How does a small protein grip a surface where oily side chains lie among charged ones? Burying the oily groups pays, but burying a charge without a partner is costly. A nanobody meets this problem on the nitroreductase NfnB, at a site made of helices and loops. Structures and outcomes here are all computed, with no affinity measurements behind them.

Target: MKVSEALDTRITCRAYTDQPVEAEKINRILQSAARSPSGGNLQPWHVWAIGGEKLAEFRSIVQSKIVDNPFGDGATEYDIYPKELSEPYKARRAKCGEDMYASINVAREDKAERQKHFNRNFDLFGAPAAMFFAIDRQMGLGQWSDLGMYIQSIMLMAREEGLHTAPQEAWALWYKTIGEFLAIPDNLMFFCGMGIGYMDENAPINTLRTDRADFNEYAHIEGF

Starting nanobody: EVQLVESGGGLVQAGGSLGLSCSASGLYFHASVLGWYRQAPGKQREFVARISSTGSTDYADTVKGRFTISRDNAKNTVYLQMNSLKPEDTAVYYCSSDFMGILDYWGQGTLVTVSS

Folding the sequences together gives this model.
């Protein structure tokens, strides 16, 4: 698959088939993605990939905790969004959310159904495999950007392997549970999770295609 | 069932203080941006204060230095401490929550009256 095809076909996949992800695909993806650049070659990324019985155990723990604590571990270690977004980011986030719920016929006023659908994050949207990412707490903005490049490289490699992904910052709500389950060292801050698997092409939620801003809004070219 | 319930409203003399609280249930309290808004009779609802999930705060210029927002995640409660109250602070005060821009909720409001 060409890189442009991987970029053009990469979506956030919110429904998967039951087909297991092959361990050798996970290994190729994680190794190839480690070619991602980083400032000073610090390579600040830490990743845990789980599938099969390990993932089933994780799901069981989370689903058991949701019964008594449906809203997470009671804290987050970072703000998922700024407390107030300026334009155009406020309008973009609103449209993204409304387009997603429209794709599954959930009205804005049906908040109970929106919350039910949001809870599918904590079942990885049914993905048969998952990845979890952490970074050393000493790292700054540049290293957080390097982590993002590693995660994006994984998503592109997944497309080459015939897989789809769903990165999920919502897992920050469960950082204590994840940290205990994966034995994440205390010097590492948990960032996010990512479901990975074979896309269910028949699921309406997977028809969503998010907009992109006009080229001239974000790109400025001179001297060619 | 989601509930946001304000309390602590009432009548207070100008220059006085009043503490509002808002009890929340059935929502992603710990990951939500919580806020206070107010609406005076015949006016539009206006922003007063907000607090992020990690405790970062913003205030309207008209209340800066006089009002303090805080949250207690263990009690699912957000507070507004109002000091040096003025007659123009008279309004119905609303608690709000916003989770990731996809789930927003409002309380029914509590009346604050500041007499001159």
């Amino acid at each position: 698959m060409k890189v442009s095809e991987a970029l053009d076909t990469r979506i956030t996949c919110r429904a998967y088939t039951d087909q297991p992800v092959e361990a050798e695909k996970i290994n190729r993806i994680l190794q190839s993605a480690a070619r991602s650049p980083s400032g000073g070659n610090l390579q600040p990324w830490h990743v845990w990939a789980i599938g099969g019985e390990k993932l089933a155990e994780f799901r069981s723990i989370v689903q058991s905790k949701i019964v008594d604590n449906p809203f997470g571990d009671g804290a987050t270690e970072y703000d998922i969004y700024p407390k107030e977004l300026s334009e155009p980011y406020k309008a973009r986030r609103a449209k993204c959310g409304e387009d997603m719920y429209a794709s599954i016929n959930v009205a804005r006023e049906d908040k109970a159904e929106r919350q039910k659908h949001f809870n599918r994050n904590f079942d990885l949207f049914g993905a048969p495999a998952a990845m979890f990412f952490a970074i050393d707490r000493q790292m700054g903005l540049g290293q957080w950007s390097d982590l993002g490049m590693y995660i994006q490289s994984i998503m592109l490699m997944a497309r080459e392997e015939g897989l789809h992904t769903a990165p999920q910052e919502a897992w920050a709500l469960w950082y204590k549970t994840i940290g205990e389950f994966l034995a994440i060292p205390d010097n590492l801050m948990f960032f996010c999770g990512m479901g990975i698997g074979y896309m269910d092409e028949n699921a309406p939620i997977n028809t969503l295609r998010t907009d992109r801003a006009d080229f001239n809004e974000y790109a400025h070219i001179e001297g060619f | 069932e989601v509930q946001l319930v304000e309390s602590g409203g009432g009548l207070v003399q100008a220059g006085g203080s009043l503490g509002l609280s808002c009890s929340a249930s059935g929502l992603y309290f710990h990951a939500s941006v919580l806020g206070w808004y107010r609406q005076a009779p015949g006016k539009q609802r206006e922003f007063v204060a907000r607090i992020s999930s990690t405790g970062s705060t913003d205030y309207a210029d008209t209340v800066k230095g006089r009002f303090t927002i805080s949250r207690d995640n263990a009690k699912n409660t957000v507070y507004l401490q109002m000091n040096s109250l003025k007659p123009e602070d008279t309004a119905v005060y609303y608690c709000s929550s916003d989770f990731m821009g996809i789930l927003d909720y409002w309380g029914q409001g509590t009346l604050v009256t500041v007499s001159s």

Numbering is sequential along each chain, not by an antibody scheme. Each step mutates the template, the best nanobody so far. Mutations come in groups, so their individual effects can only be inferred.

Binder Tyr28 in CDR1 touches target Phe71, Gln115, Phe118 and Leu173 and hydrogen-bonds to Asn119. Thr54 in CDR2 meets target Tyr78 and Asp79, and Met100 in CDR3 meets Ile80, Tyr81 and Phe118. Does Y28F/T54S/M100F make a weaker binder? Yes, it is predicted to be weaker. Phe100 adds target Leu173, but Phe28 keeps only Phe71 and Gln115, and Ser54 leaves Tyr78. The lost hydroxyl and packing probably outweigh the gain.

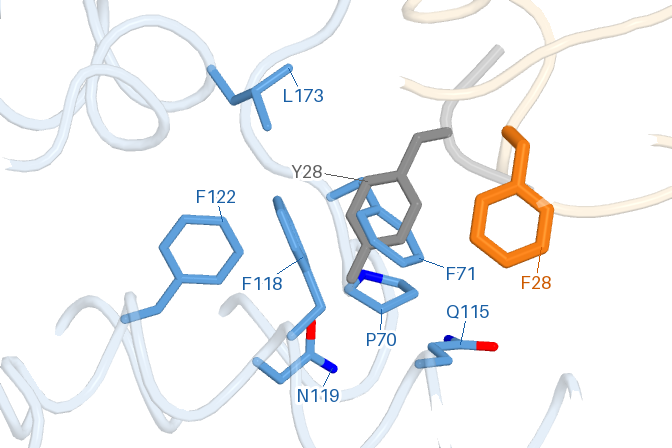
Y28F near target Phe71, Phe118 and Asn119, with the old side chain gray, the new one orange and target residues blue. In every panel, a dashed line is a polar contact in that particular model; the text counts only contacts that most of the models share.

In CDR3, Gly101 grazes target Arg93, and Asp104 pairs with target Arg108 and Lys111. Does G101L/D104S represent an improvement? No, a predicted regression. Leu101 reaches target Leu85 and Arg93, but neutral Ser104 loses the salt bridges, as does binder Asp98. The new packing seemingly cannot repay the lost charge pairing.

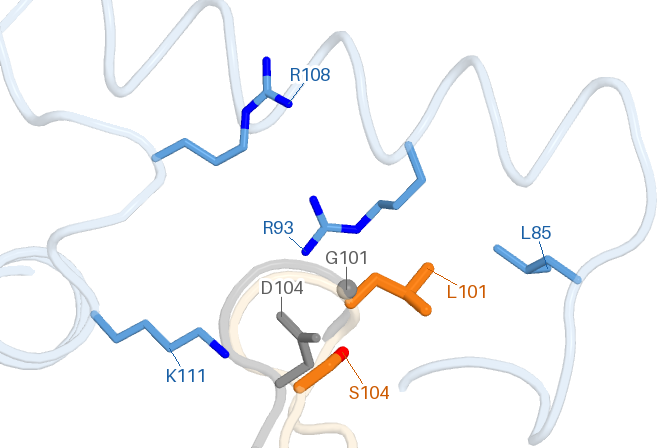
G101L/D104S with target Leu85, Arg93, Arg108 and Lys111.

Val33 in CDR1 and Arg50 in CDR2 lean on target Lys83, and Arg50 pairs with Glu84. How does V33W/R50Y affect recognition? It suffers badly in the prediction, and no reliable complex emerges. Crowding and a lost salt bridge are plausible causes.

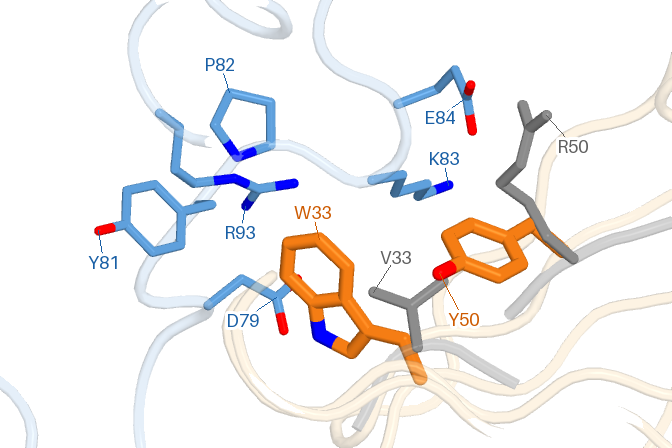
V33W/R50Y near target Lys83 and Glu84.

Gly26 in CDR1 brushes target Phe71 and Gln115, near Tyr28's hydrophobic patch, while Arg50 holds target Glu84. Would swapping the template for G26Q/Y28H/R50Y improve our hit? No, a large predicted setback, with no trustworthy placement. R50Y recurs, casting suspicion on it, though the more polar His28 could also contribute.

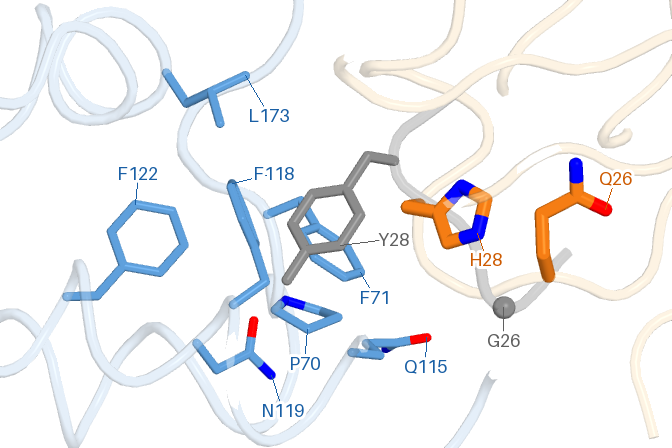
G26Q/Y28H near target Phe71, Gln115 and Phe118.

His30 in CDR1 rests on target Gly74 and Ala75, and Ile102 in CDR3 on target Tyr101 and Phe118. Is H30K/I102E likely to make the binder stickier? No, likely far less sticky, and the modelled arrangement is uncertain. Both mutations put charge against uncharged surface, where shedding water is probably costly.

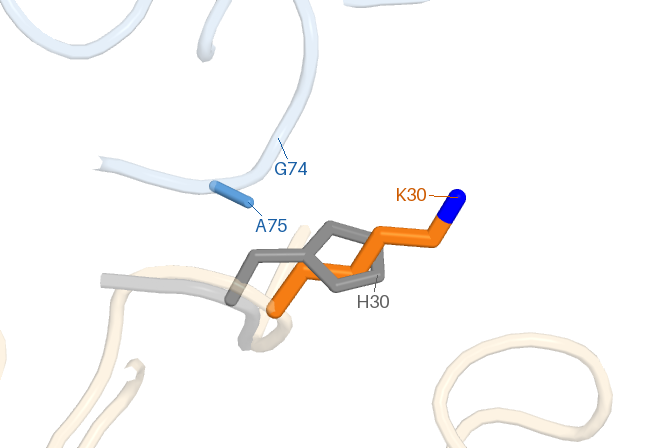
H30K beside target Gly74 and Ala75.

Leu27 in CDR1 skims target Phe71, and Tyr105 in CDR3 lies against target Lys111. Does L27S/Y105H weaken binding? Yes, as predicted here. Ser27 meets target Pro70, His105 keeps little hold on Lys111, and binder Tyr28 loses Phe118, Asn119 and Leu173. Changing a neighbor may dislodge that tyrosine.

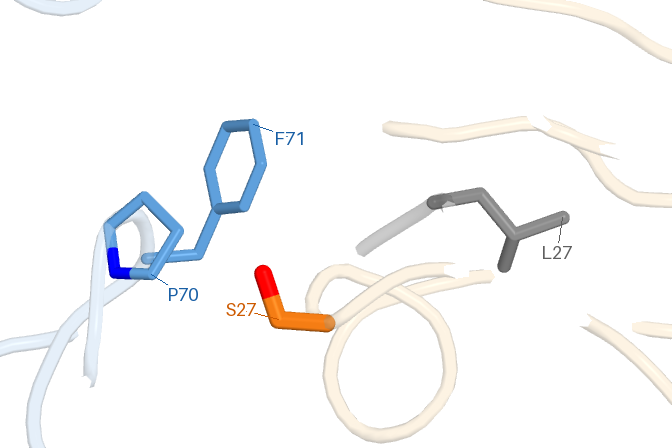
L27S near target Pro70 and Phe71, with the old binder superposed on the new pose.

His30 touches target Gly74 and Ala75, and Leu103 in CDR3 touches target Lys111 and Gln115. Is H30Y/L103F an improvement? Yes, a predicted improvement, and it becomes the template. Tyr30 hydrogen-bonds to the backbone of target Phe71 and spreads across Phe71, Gly74, Ala75, Thr76 and Leu173. Phe103 lies on target Arg114, Gln115 and Phe118, and binder Tyr28 now hydrogen-bonds to Gln115. The larger rings probably cover exposed surface more fully.

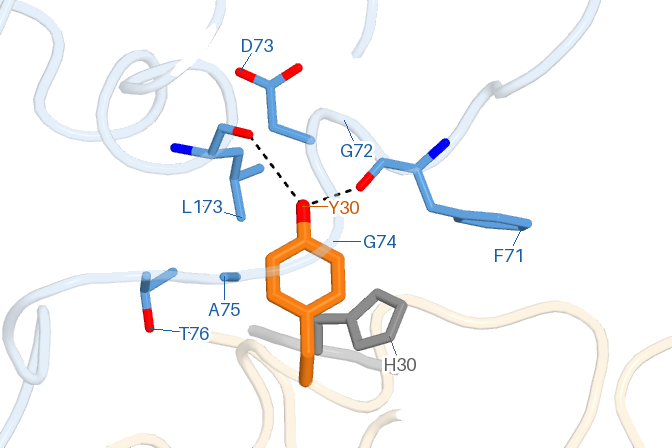
H30Y with target Phe71, Gly74, Ala75, Thr76 and Leu173.

Ser52 in CDR2 hydrogen-bonds to target Asp79 and touches Lys83, while Ile102 contacts target Phe118. What does S52Y/I102M do to recognition? Predicted recognition falls sharply, leaving no dependable model. Tyrosine may be too bulky for serine's polar niche.

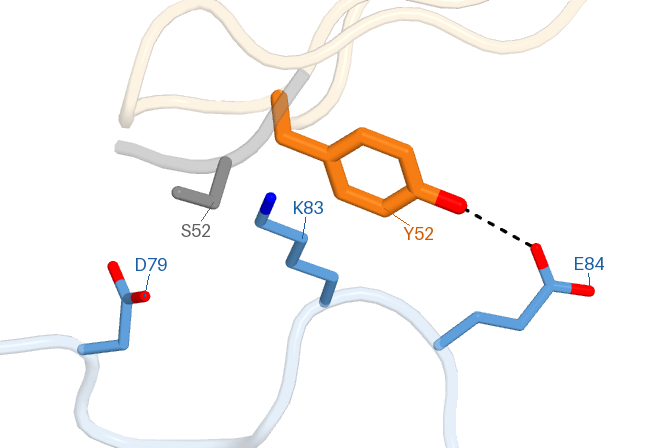
S52Y near target Asp79, Lys83 and Glu84.

Tyr28 touches target Phe71, Phe118 and Leu173 and bonds to Gln115, while Phe103 covers Arg114, Gln115 and Phe118. Would switching to Y28F/F103M improve our hit? No, a predicted setback. Phe28 retains only Phe71, Met103 settles on Phe71 and Gln115, and binder Tyr30 loses much of its packing. The Tyr28 hydroxyl may help seat the whole loop.

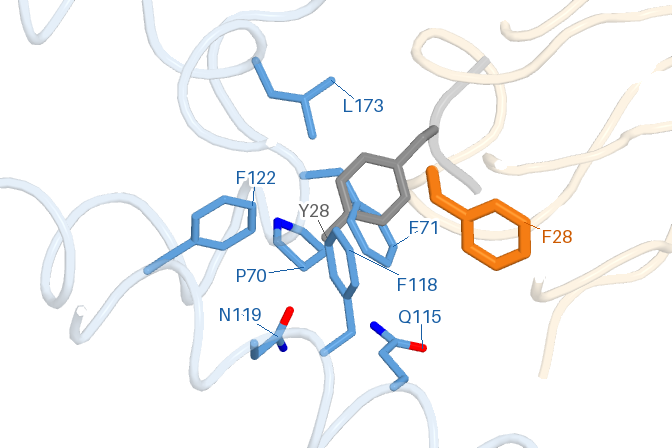
Y28F among target Phe71, Gln115, Phe118 and Leu173.

Leu27 grazes target Phe71, Tyr30 spans the adjoining target loop, and Ser56 in CDR2 hydrogen-bonds to target Lys83. Is L27T/Y30Q/S56D likely to be stickier? No, likely much less sticky. Thr27 meets target Pro70, Gln30 keeps only Gly74, and Asp56 sits near the like-charged Asp79. Binder Asp58 also loses its salt bridge to Lys83. Lost coverage and repulsion probably both hurt.

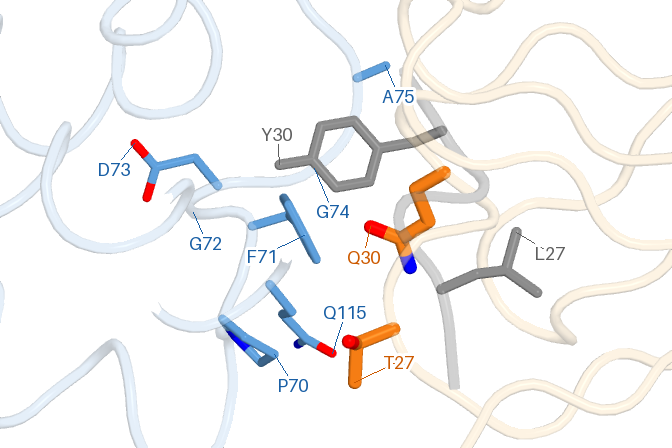
L27T/Y30Q near target Pro70, Phe71 and Gly74.

Tyr28 lies among target Phe71, Phe118 and Leu173, and Met100 against Ile80, Tyr81 and Phe118. Does Y28Q/M100Y make a weaker binder? Yes, far weaker by prediction. Tyr100 trades Phe118 for Leu173 and gains a backbone hydrogen bond to target Arg93. Gln28 scarcely reaches Phe71, however, and binder Tyr30 loses its bond there. Removing the ring at 28 is the likelier cause.

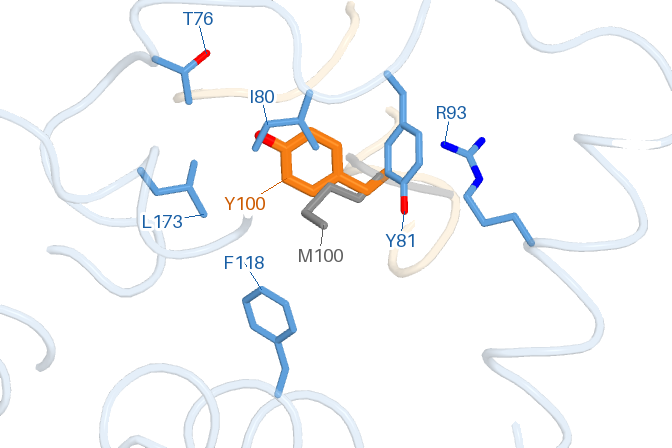
M100Y with target Ile80, Tyr81, Arg93, Phe118 and Leu173.

Tyr28 bonds to target Gln115, and Asp58 in CDR2 pairs with target Lys83. Does Y28F/D58S improve binding? No, a large predicted regression. Phe28 loses its hydrogen bond along with target Phe118 and Leu173, and Ser58 touches Lys83 without balancing its charge. Loosening both loops together may explain the size of the drop.

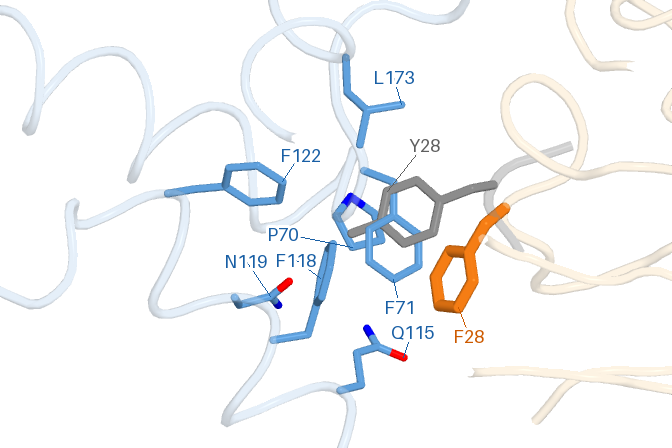
Y28F beside target Phe71, Gln115 and Phe118.

Leu27 brushes target Phe71, Arg50 pairs with Glu84, and Ser53 in CDR2 hydrogen-bonds to Asp79. How does recognition fare with L27M/R50Q/S53W? It is predicted to suffer greatly, with no credible binding arrangement. The Arg50 charge is gone again, and tryptophan may crowd the target loop.

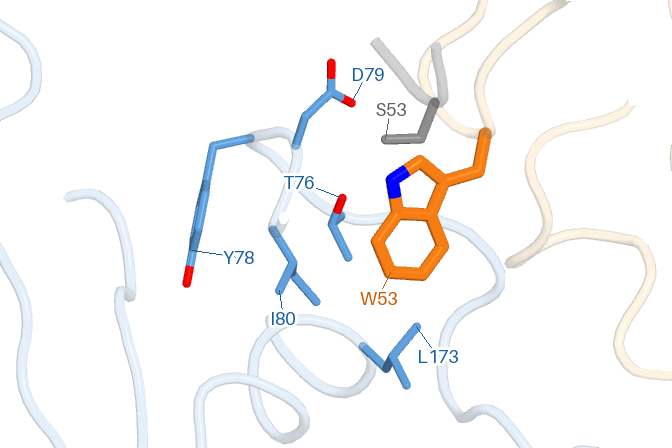
S53W near target Thr76, Tyr78 and Asp79.

Leu27 skims target Phe71, Ser53 and Thr54 hydrogen-bond to target Asp79, and Thr54 also touches Tyr78. Would adopting L27I/S53G/T54L improve our hit? Yes, a predicted improvement, and it becomes the template. Ile27 and Gly53 make little contact, while Leu54 keeps the packing and the backbone bond to Asp79. Binder Asp98 regains its salt bridge to target Arg93. With side-chain hydrogen bonds lost, the contacts do not readily explain the gain.

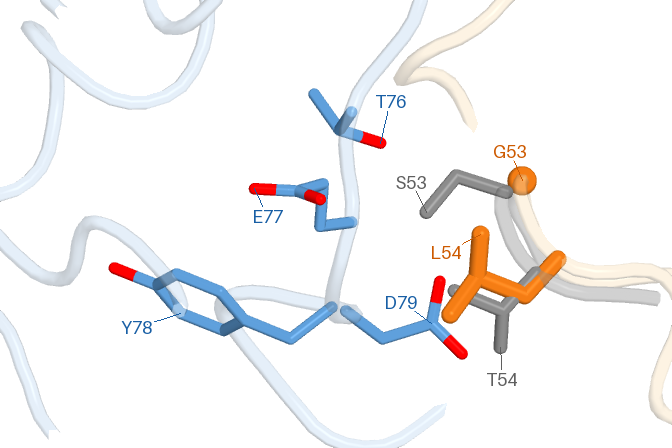
S53G/T54L along target Thr76, Glu77, Tyr78 and Asp79.

Leu54 rests on target Tyr78 and Asp79, and Met100 now on just Ile80 and Tyr81. Is L54M/M100W likely to make the binder stickier? Yes, likely stickier, and both mutations are kept. Met54 extends to target Glu77, and Trp100 adds Phe118, Ala170 and Leu173, though binder Phe103 leaves Phe118. The broad indole probably fills this hydrophobic hollow well. The earlier rings at 100 came with mutations of Tyr28, which may have masked any benefit.

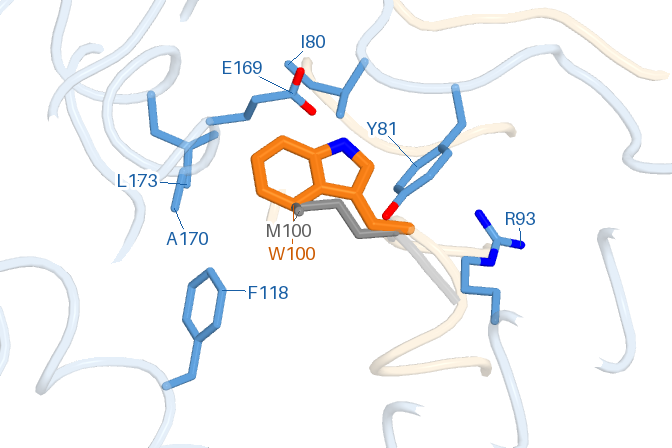
M100W among target Ile80, Tyr81, Phe118, Ala170 and Leu173.

The best design carries L27I/H30Y/S53G/T54M/M100W/L103F. It is predicted to bind far better than the starting nanobody, with a confidently modelled interface.

Final nanobody: EVQLVESGGGLVQAGGSLGLSCSASGIYFYASVLGWYRQAPGKQREFVARISGMGSTDYADTVKGRFTISRDNAKNTVYLQMNSLKPEDTAVYYCSSDFWGIFDYWGQGTLVTVSS

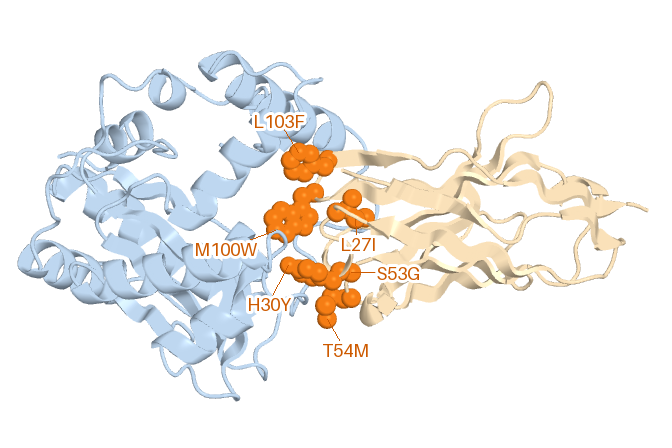
The final complex, target pale blue and binder pale orange, with side chains that differ from the start as orange spheres.

The predictions favor aromatic coverage of the target's Phe71, Ile80, Tyr81, Phe118 and Leu173 surface. That means binder tyrosines at 28 and 30, whose rings pack while they also hydrogen-bond, and Phe99, Trp100 and Ile102, with Phe103 alongside on target Arg114 and Gln115. Near target Asp79, they favor small residues at binder 52 and 53 and a longer nonpolar side chain at 54 that preserves the backbone bond. They also favor keeping binder Arg50 opposite target Glu84, Asp58 opposite Lys83, and Asp104 near Lys111.

Although no mutation is tested alone, the predictions argue against replacing Tyr28 or Arg50, adding bulk at 33, 52 or 53, putting charge at 30 or 102, or bringing another acid close to target Asp79.